Scientist: The target is the tail tube protein of Escherichia phage Mu: AGNQRQGVAFIRVNGMELESMEGASFTPSGITREEVTGSRVYGWKGKPRAAKVECKIPGGGPIGLDEIIDWENITVEFQADTGETWMLANAWQADEPKNDGGEISLVLMAKQSKRIA

The starting antibody Fv is: VH: QVQLQQSGPRLVRPSQTLSLTCAISGDSVDNLYVSWSWIRQSPSRGLEWLGRTYYYSRWKNDYAVSVKSRITVNPDTSRNQFTLQLNSVTPEDTALYYCARQSNRLAEAYFAYWGQGTLVTVSS VL: QSALTQPASVSGSPGQSITISCTGTSSDIGGYNSITWYQQHPDKAPKVLLYYVSRRASGVSSRFSGSKSGNTASLTISGLQAEDQADYHCSSEASGGRYVFGGGTKLTVL

Colleague: All structures and binding outcomes here are computed predictions, not measurements.

Scientist: Numbering each chain sequentially, with H: and L: marking antibody residues and target residues unprefixed, what does H:R58→E in CDR-H2 do?

Colleague: Predicted binding is essentially unchanged, so the starting design remains the parent. Glutamate gives up arginine's salt bridges to E17 and E19 and rests against N3. H:K60 gains a salt bridge to E17 and H:S57 a hydrogen bond to E19, which may compensate.

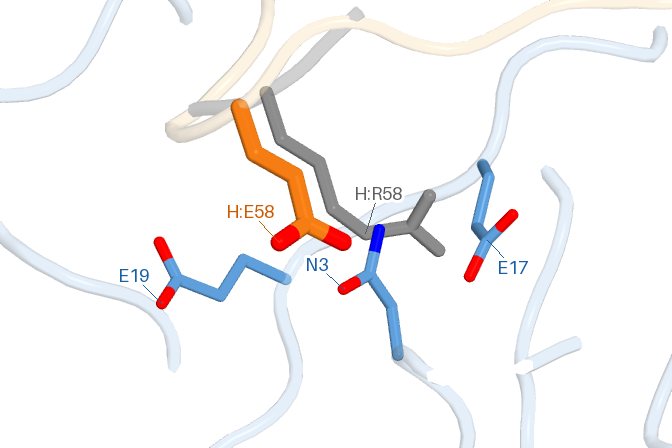
H:R58→E near N3, E17 and E19, with the old side chain gray, the new one orange and target residues blue. In every panel, a dashed line is a polar contact in that particular model; the text goes by what most predictions agree on, which may be fewer bonds.

Scientist: What about H:A109→Q in CDR-H3?

Colleague: It is predicted to boost binding greatly, and this candidate becomes the parent. Alanine has no lasting contact, whereas glutamine hydrogen-bonds to both backbone and side chain of N14. Its longer reach and an amide that can donate and accept probably suit that asparagine. L:Y52 also gains a hydrogen bond to N14.

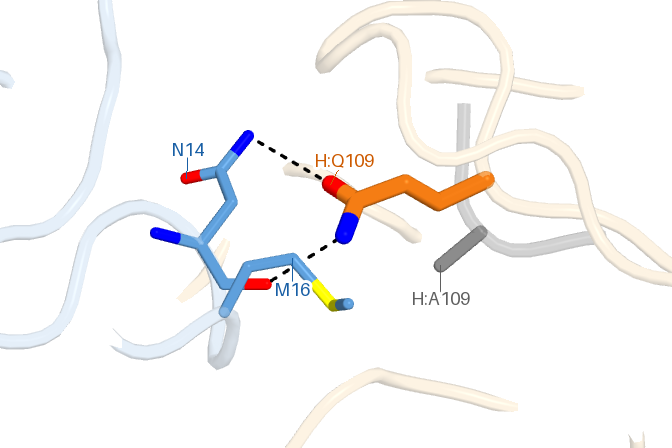
H:A109→Q with target N14 and M16.

Scientist: And H:K60→H in CDR-H2?

Colleague: The modelled interaction holds level, and the parent stays. Histidine still hydrogen-bonds to E17, but lysine's bond to that backbone and its salt bridge to E19 disappear. A new hydrogen bond from H:S57 to E19 may offset the loss.

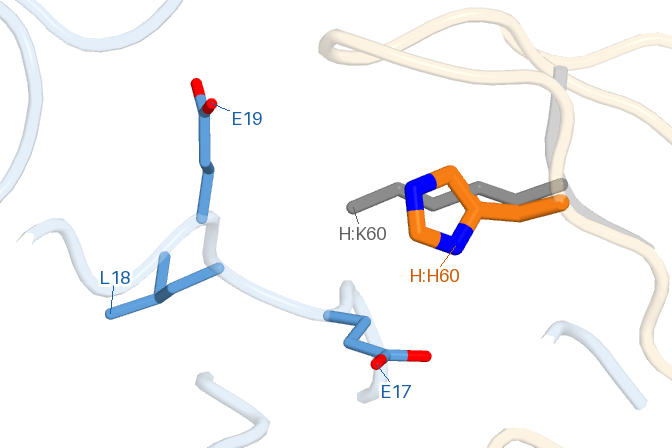
H:K60→H with target E17, L18 and E19.

Scientist: How does H:Y54→V fare in the same loop?

Colleague: It is predicted to bind about as well, and is not kept. Tyrosine lies against M16 and hydrogen-bonds to the E17 backbone, while the shorter valine reaches neither. H:L106 picks up contact with M16, perhaps cushioning the change.

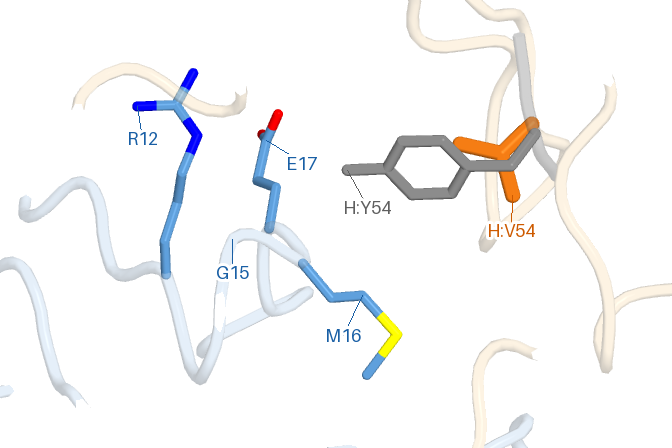
H:Y54→V with target R12, G15, M16 and E17.

Scientist: What happens with H:Y33→I + H:L106→K, in CDR-H1 and CDR-H3?

Colleague: The pair is expected to hurt, so it is dropped. Isoleucine only grazes P62, where tyrosine sits snugly. Lysine forms a salt bridge to D70 but loses leucine's contacts with V13, N14 and W71, including the backbone hydrogen bond to N14. Either mutation could be responsible.

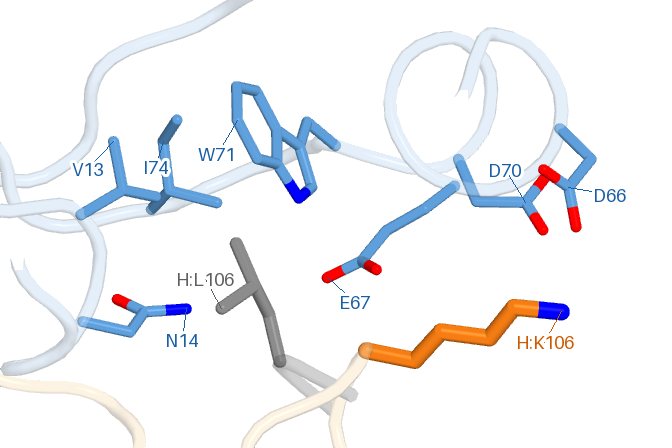
H:L106→K with target V13, N14, E67, D70 and W71.

Scientist: And L:G97→D in CDR-L3?

Colleague: The modelled interaction gets much weaker, and glycine stays. Glycine just brushes R12 and G15; aspartate finds no stable partner. The antibody settles differently, losing a hydrogen bond from H:Q109 to N14 and the contact of H:N104 with M16. The loop may need glycine's small size or flexibility.

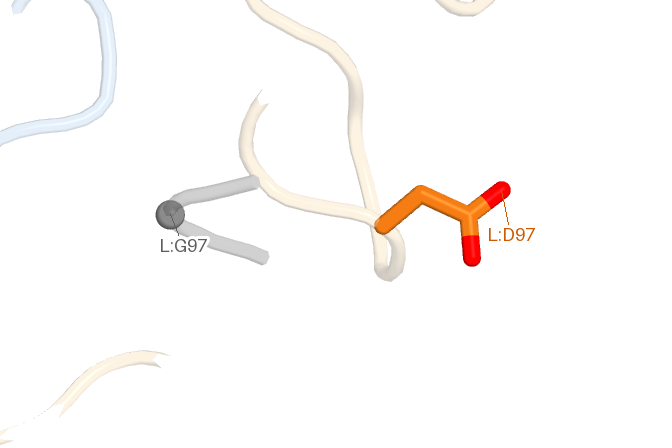
L:G97→D, with the old binder superimposed on the new pose.

Scientist: What does H:Q109→Y do in CDR-H3?

Colleague: It is predicted to diminish binding slightly, so glutamine is retained. Tyrosine leans on N14 without glutamine's hydrogen bonds. Taken with the alanine result, this suggests that reaching N14 helps and bonding to it helps a little more.

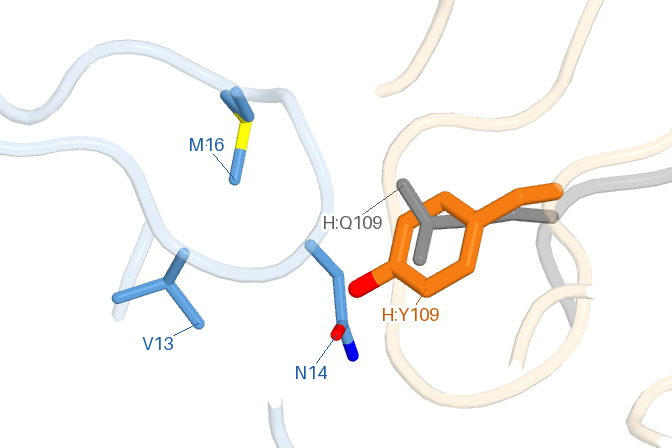
H:Q109→Y with target V13, N14 and M16.

Scientist: How about H:Y56→K + L:G31→E, in CDR-H2 and CDR-L1?

Colleague: That candidate is predicted to bind far worse and is set aside. Tyrosine spreads across E17, L18, E19, P62 and I63, of which lysine keeps only E19. Glutamate preserves the backbone hydrogen bond to T75, touches M87 and adds a salt bridge to K114. The lost aromatic coverage is a plausible cause, though the mutations are not separated.

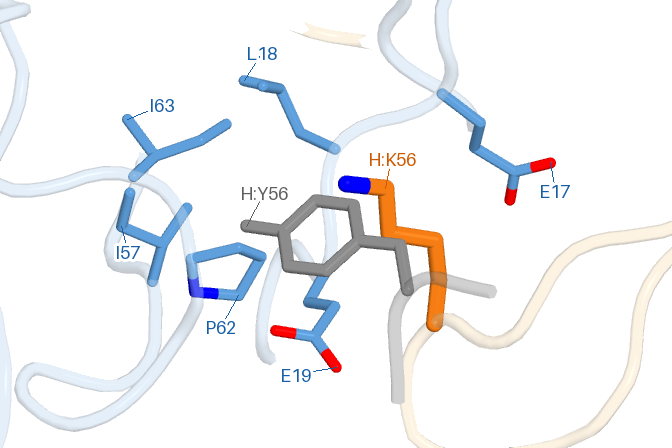
H:Y56→K with target E17, L18, E19, P62 and I63.

Scientist: And H:L106→A in CDR-H3?

Colleague: It is expected to help, and gives the new parent. Alanine keeps the backbone hydrogen bond to N14, while shedding the one to E67 and leucine's packing against V13, N14 and W71. H:R105 gains a salt bridge to D70 and H:Q109 nestles against N14, so the smaller side chain may let its neighbours seat better.

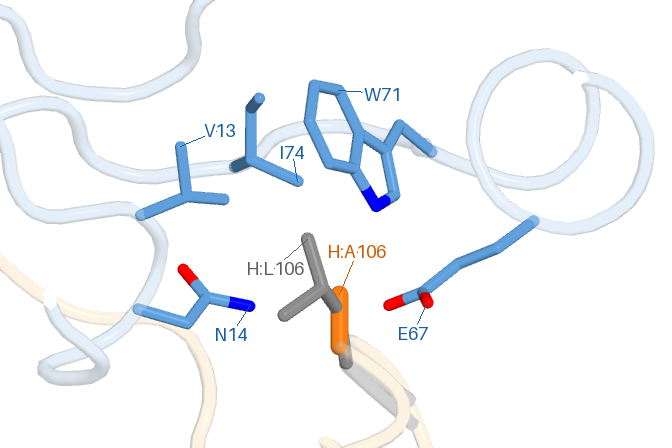
H:L106→A with target V13, N14, E67 and W71.

Scientist: What comes of L:A94→H in CDR-L3?

Colleague: It is predicted to diminish binding, so the parent stands. Both residues merely skim E77, and the local contacts do not explain the result. Farther away, H:L32 leaves P62 and H:R52 leaves M16.

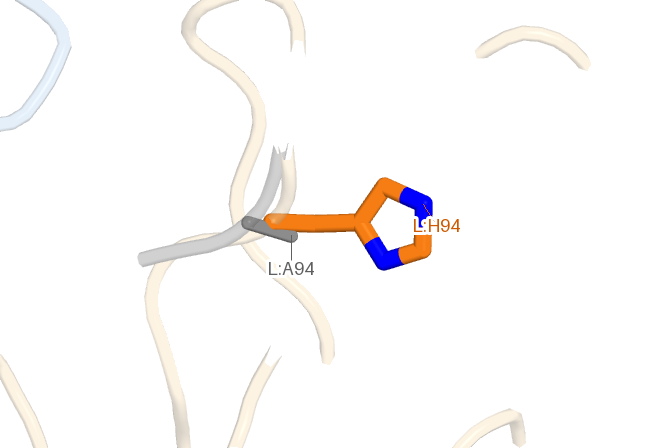
A close view of L:A94→H.

Scientist: And L:Y32→N in CDR-L1?

Colleague: The modelled interaction gets weaker, and tyrosine stays. Its ring touches N14, T75 and M87, and it hydrogen-bonds to E77. Asparagine bonds to T75 and meets N14 and I74, but loses M87 and E77. New backbone bonds from the loop to N73 and N90 apparently cannot replace the ring's reach.

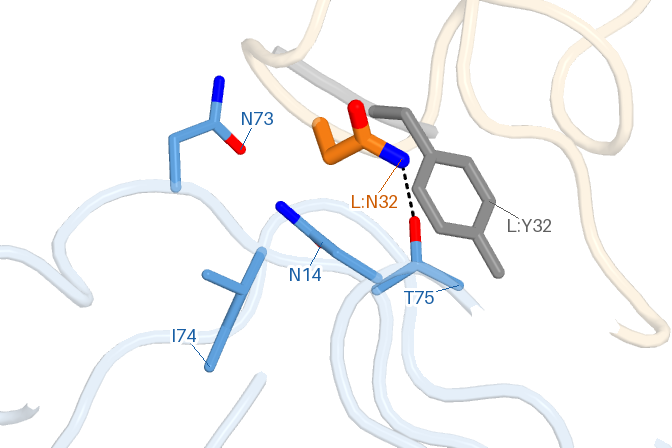
L:Y32→N with target N14, N73, I74 and T75, the old binder superimposed on the new pose.

Scientist: What about H:Y33→K + H:Y56→R, in CDR-H1 and CDR-H2?

Colleague: This candidate is predicted to bind better and takes over as parent. Lysine replaces ring contact at P62 with a hydrogen bond to its backbone. Arginine loses L18 and I63 but lies along E17, E19 and P62 and bonds to the E17 backbone. Long, positive donors plausibly suit this acidic patch, but neither mutation can be credited alone.

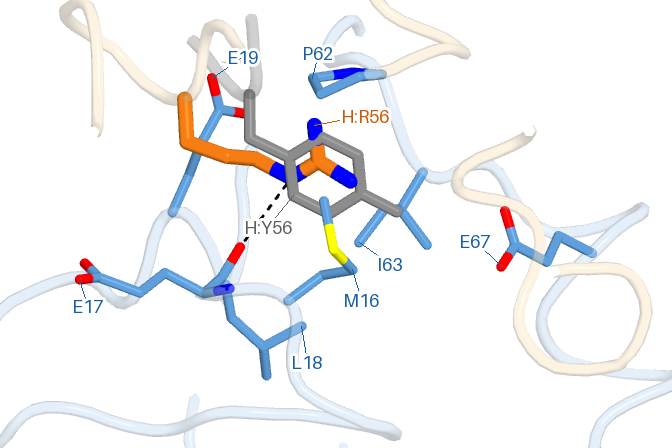
H:Y56→R with target E17, L18, E19, P62 and I63.

Scientist: Then H:R56→Y + L:G96→Q, a reversion paired with a CDR-L3 mutation?

Colleague: Predicted binding hardly moves, and the parent is retained. Tyrosine regains L18 and I63 while giving up the bond to the E17 backbone, perhaps an even trade. Glutamine bonds to E77 through its backbone, just as glycine does.

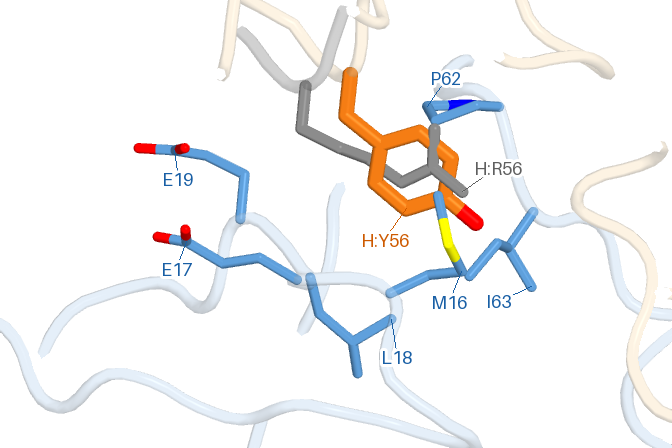
H:R56→Y with target E17, L18, E19, P62 and I63.

Scientist: How does H:K33→R + H:N104→I do, in CDR-H1 and CDR-H3?

Colleague: It is expected neither to help nor to hurt, and is not carried forward. Arginine repeats lysine's hydrogen bond to the P62 backbone, and isoleucine sits against M16 as asparagine does, so each seems to fill the same role.

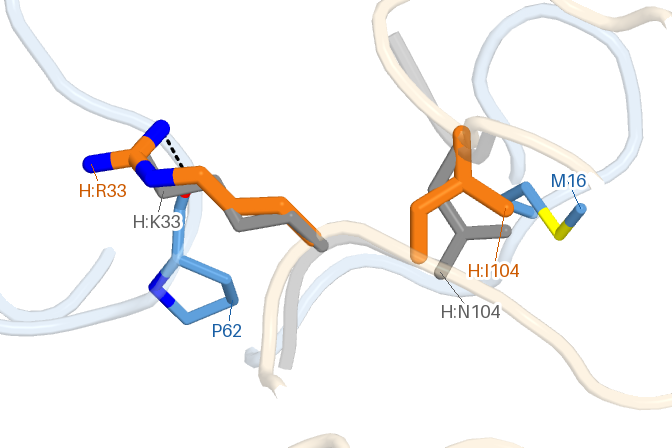
H:K33→R + H:N104→I with target M16 and P62.

Scientist: And H:K33→V alone?

Colleague: The modelled interaction is about as strong, so lysine remains. Valine exchanges the hydrogen bond for nonpolar contact with P62, while H:L32 loses its touch there. A positive charge at this position therefore looks dispensable.

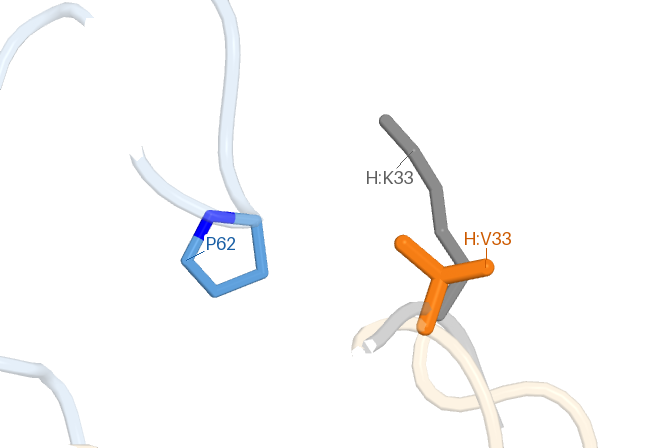
H:K33→V with target P62.

Scientist: What does H:A106→P do in CDR-H3?

Colleague: It is predicted to bind similarly, leaving the parent in place. In this parent, alanine touches W71 and its backbone bonds to N14 and E67. Proline keeps the N14 bond and fits against V13, N14, E67 and W71, but loses the E67 bond. H:R105 swaps a salt bridge with D66 for one with E67, and these trades seem to cancel.

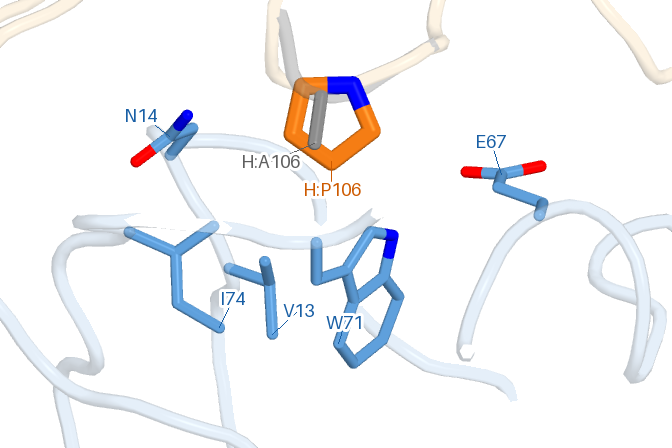
H:A106→P with target V13, N14, E67 and W71.

Scientist: And H:A107→S + L:E93→M, in CDR-H3 and CDR-L3?

Colleague: Binding is predicted to stay much the same, and neither is adopted. Serine loses alanine's faint contact with N14. Methionine rests on G15, where glutamate only brushes N14 and G15. Both positions appear peripheral.

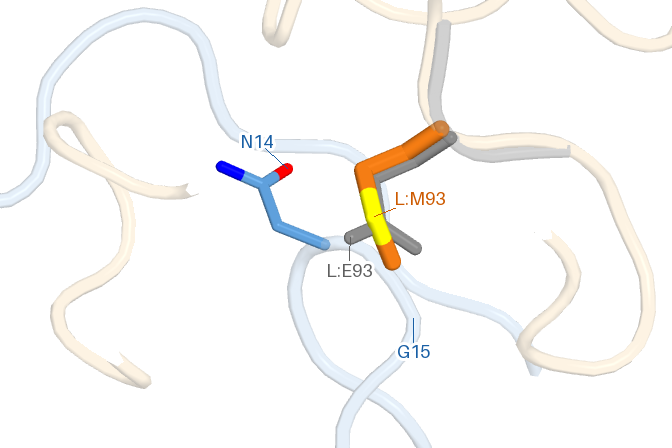
L:E93→M with target N14 and G15.

Scientist: Which design comes out best overall?

Colleague: The one carrying H:Y33→K + H:Y56→R + H:L106→A + H:A109→Q, which is predicted to bind far better than the start, with a confidently modelled interface. Its sequence is: VH: QVQLQQSGPRLVRPSQTLSLTCAISGDSVDNLKVSWSWIRQSPSRGLEWLGRTYYRSRWKNDYAVSVKSRITVNPDTSRNQFTLQLNSVTPEDTALYYCARQSNRAAEQYFAYWGQGTLVTVSS VL: QSALTQPASVSGSPGQSITISCTGTSSDIGGYNSITWYQQHPDKAPKVLLYYVSRRASGVSSRFSGSKSGNTASLTISGLQAEDQADYHCSSEASGGRYVFGGGTKLTVL

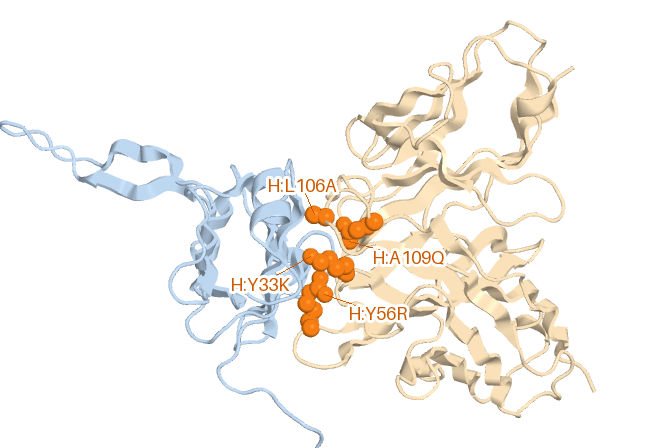
The final complex, with the target pale blue, the binder pale orange and side chains that differ from the start as orange spheres.

Scientist: So what does this target want from a binder?

Colleague: The predictions favor surrounding N14, most clearly with a long hydrogen-bonding side chain such as glutamine at H:109. Nearby they favor compact alanine or proline at H:106, with H:R105 facing the acidic D66, E67 and D70. At H:56, arginine or tyrosine can span from E17 to P62, while H:33 tolerates lysine, arginine or valine beside P62. On the light chain, they favor tyrosine at L:32, reaching T75, E77 and M87, and small residues at L:94 and L:97.

They argue against aspartate at L:97, histidine at L:94 and shortening L:32 to asparagine. They also caution against trading broad contact for a salt bridge, since the paired mutations that do so are predicted to bind worse.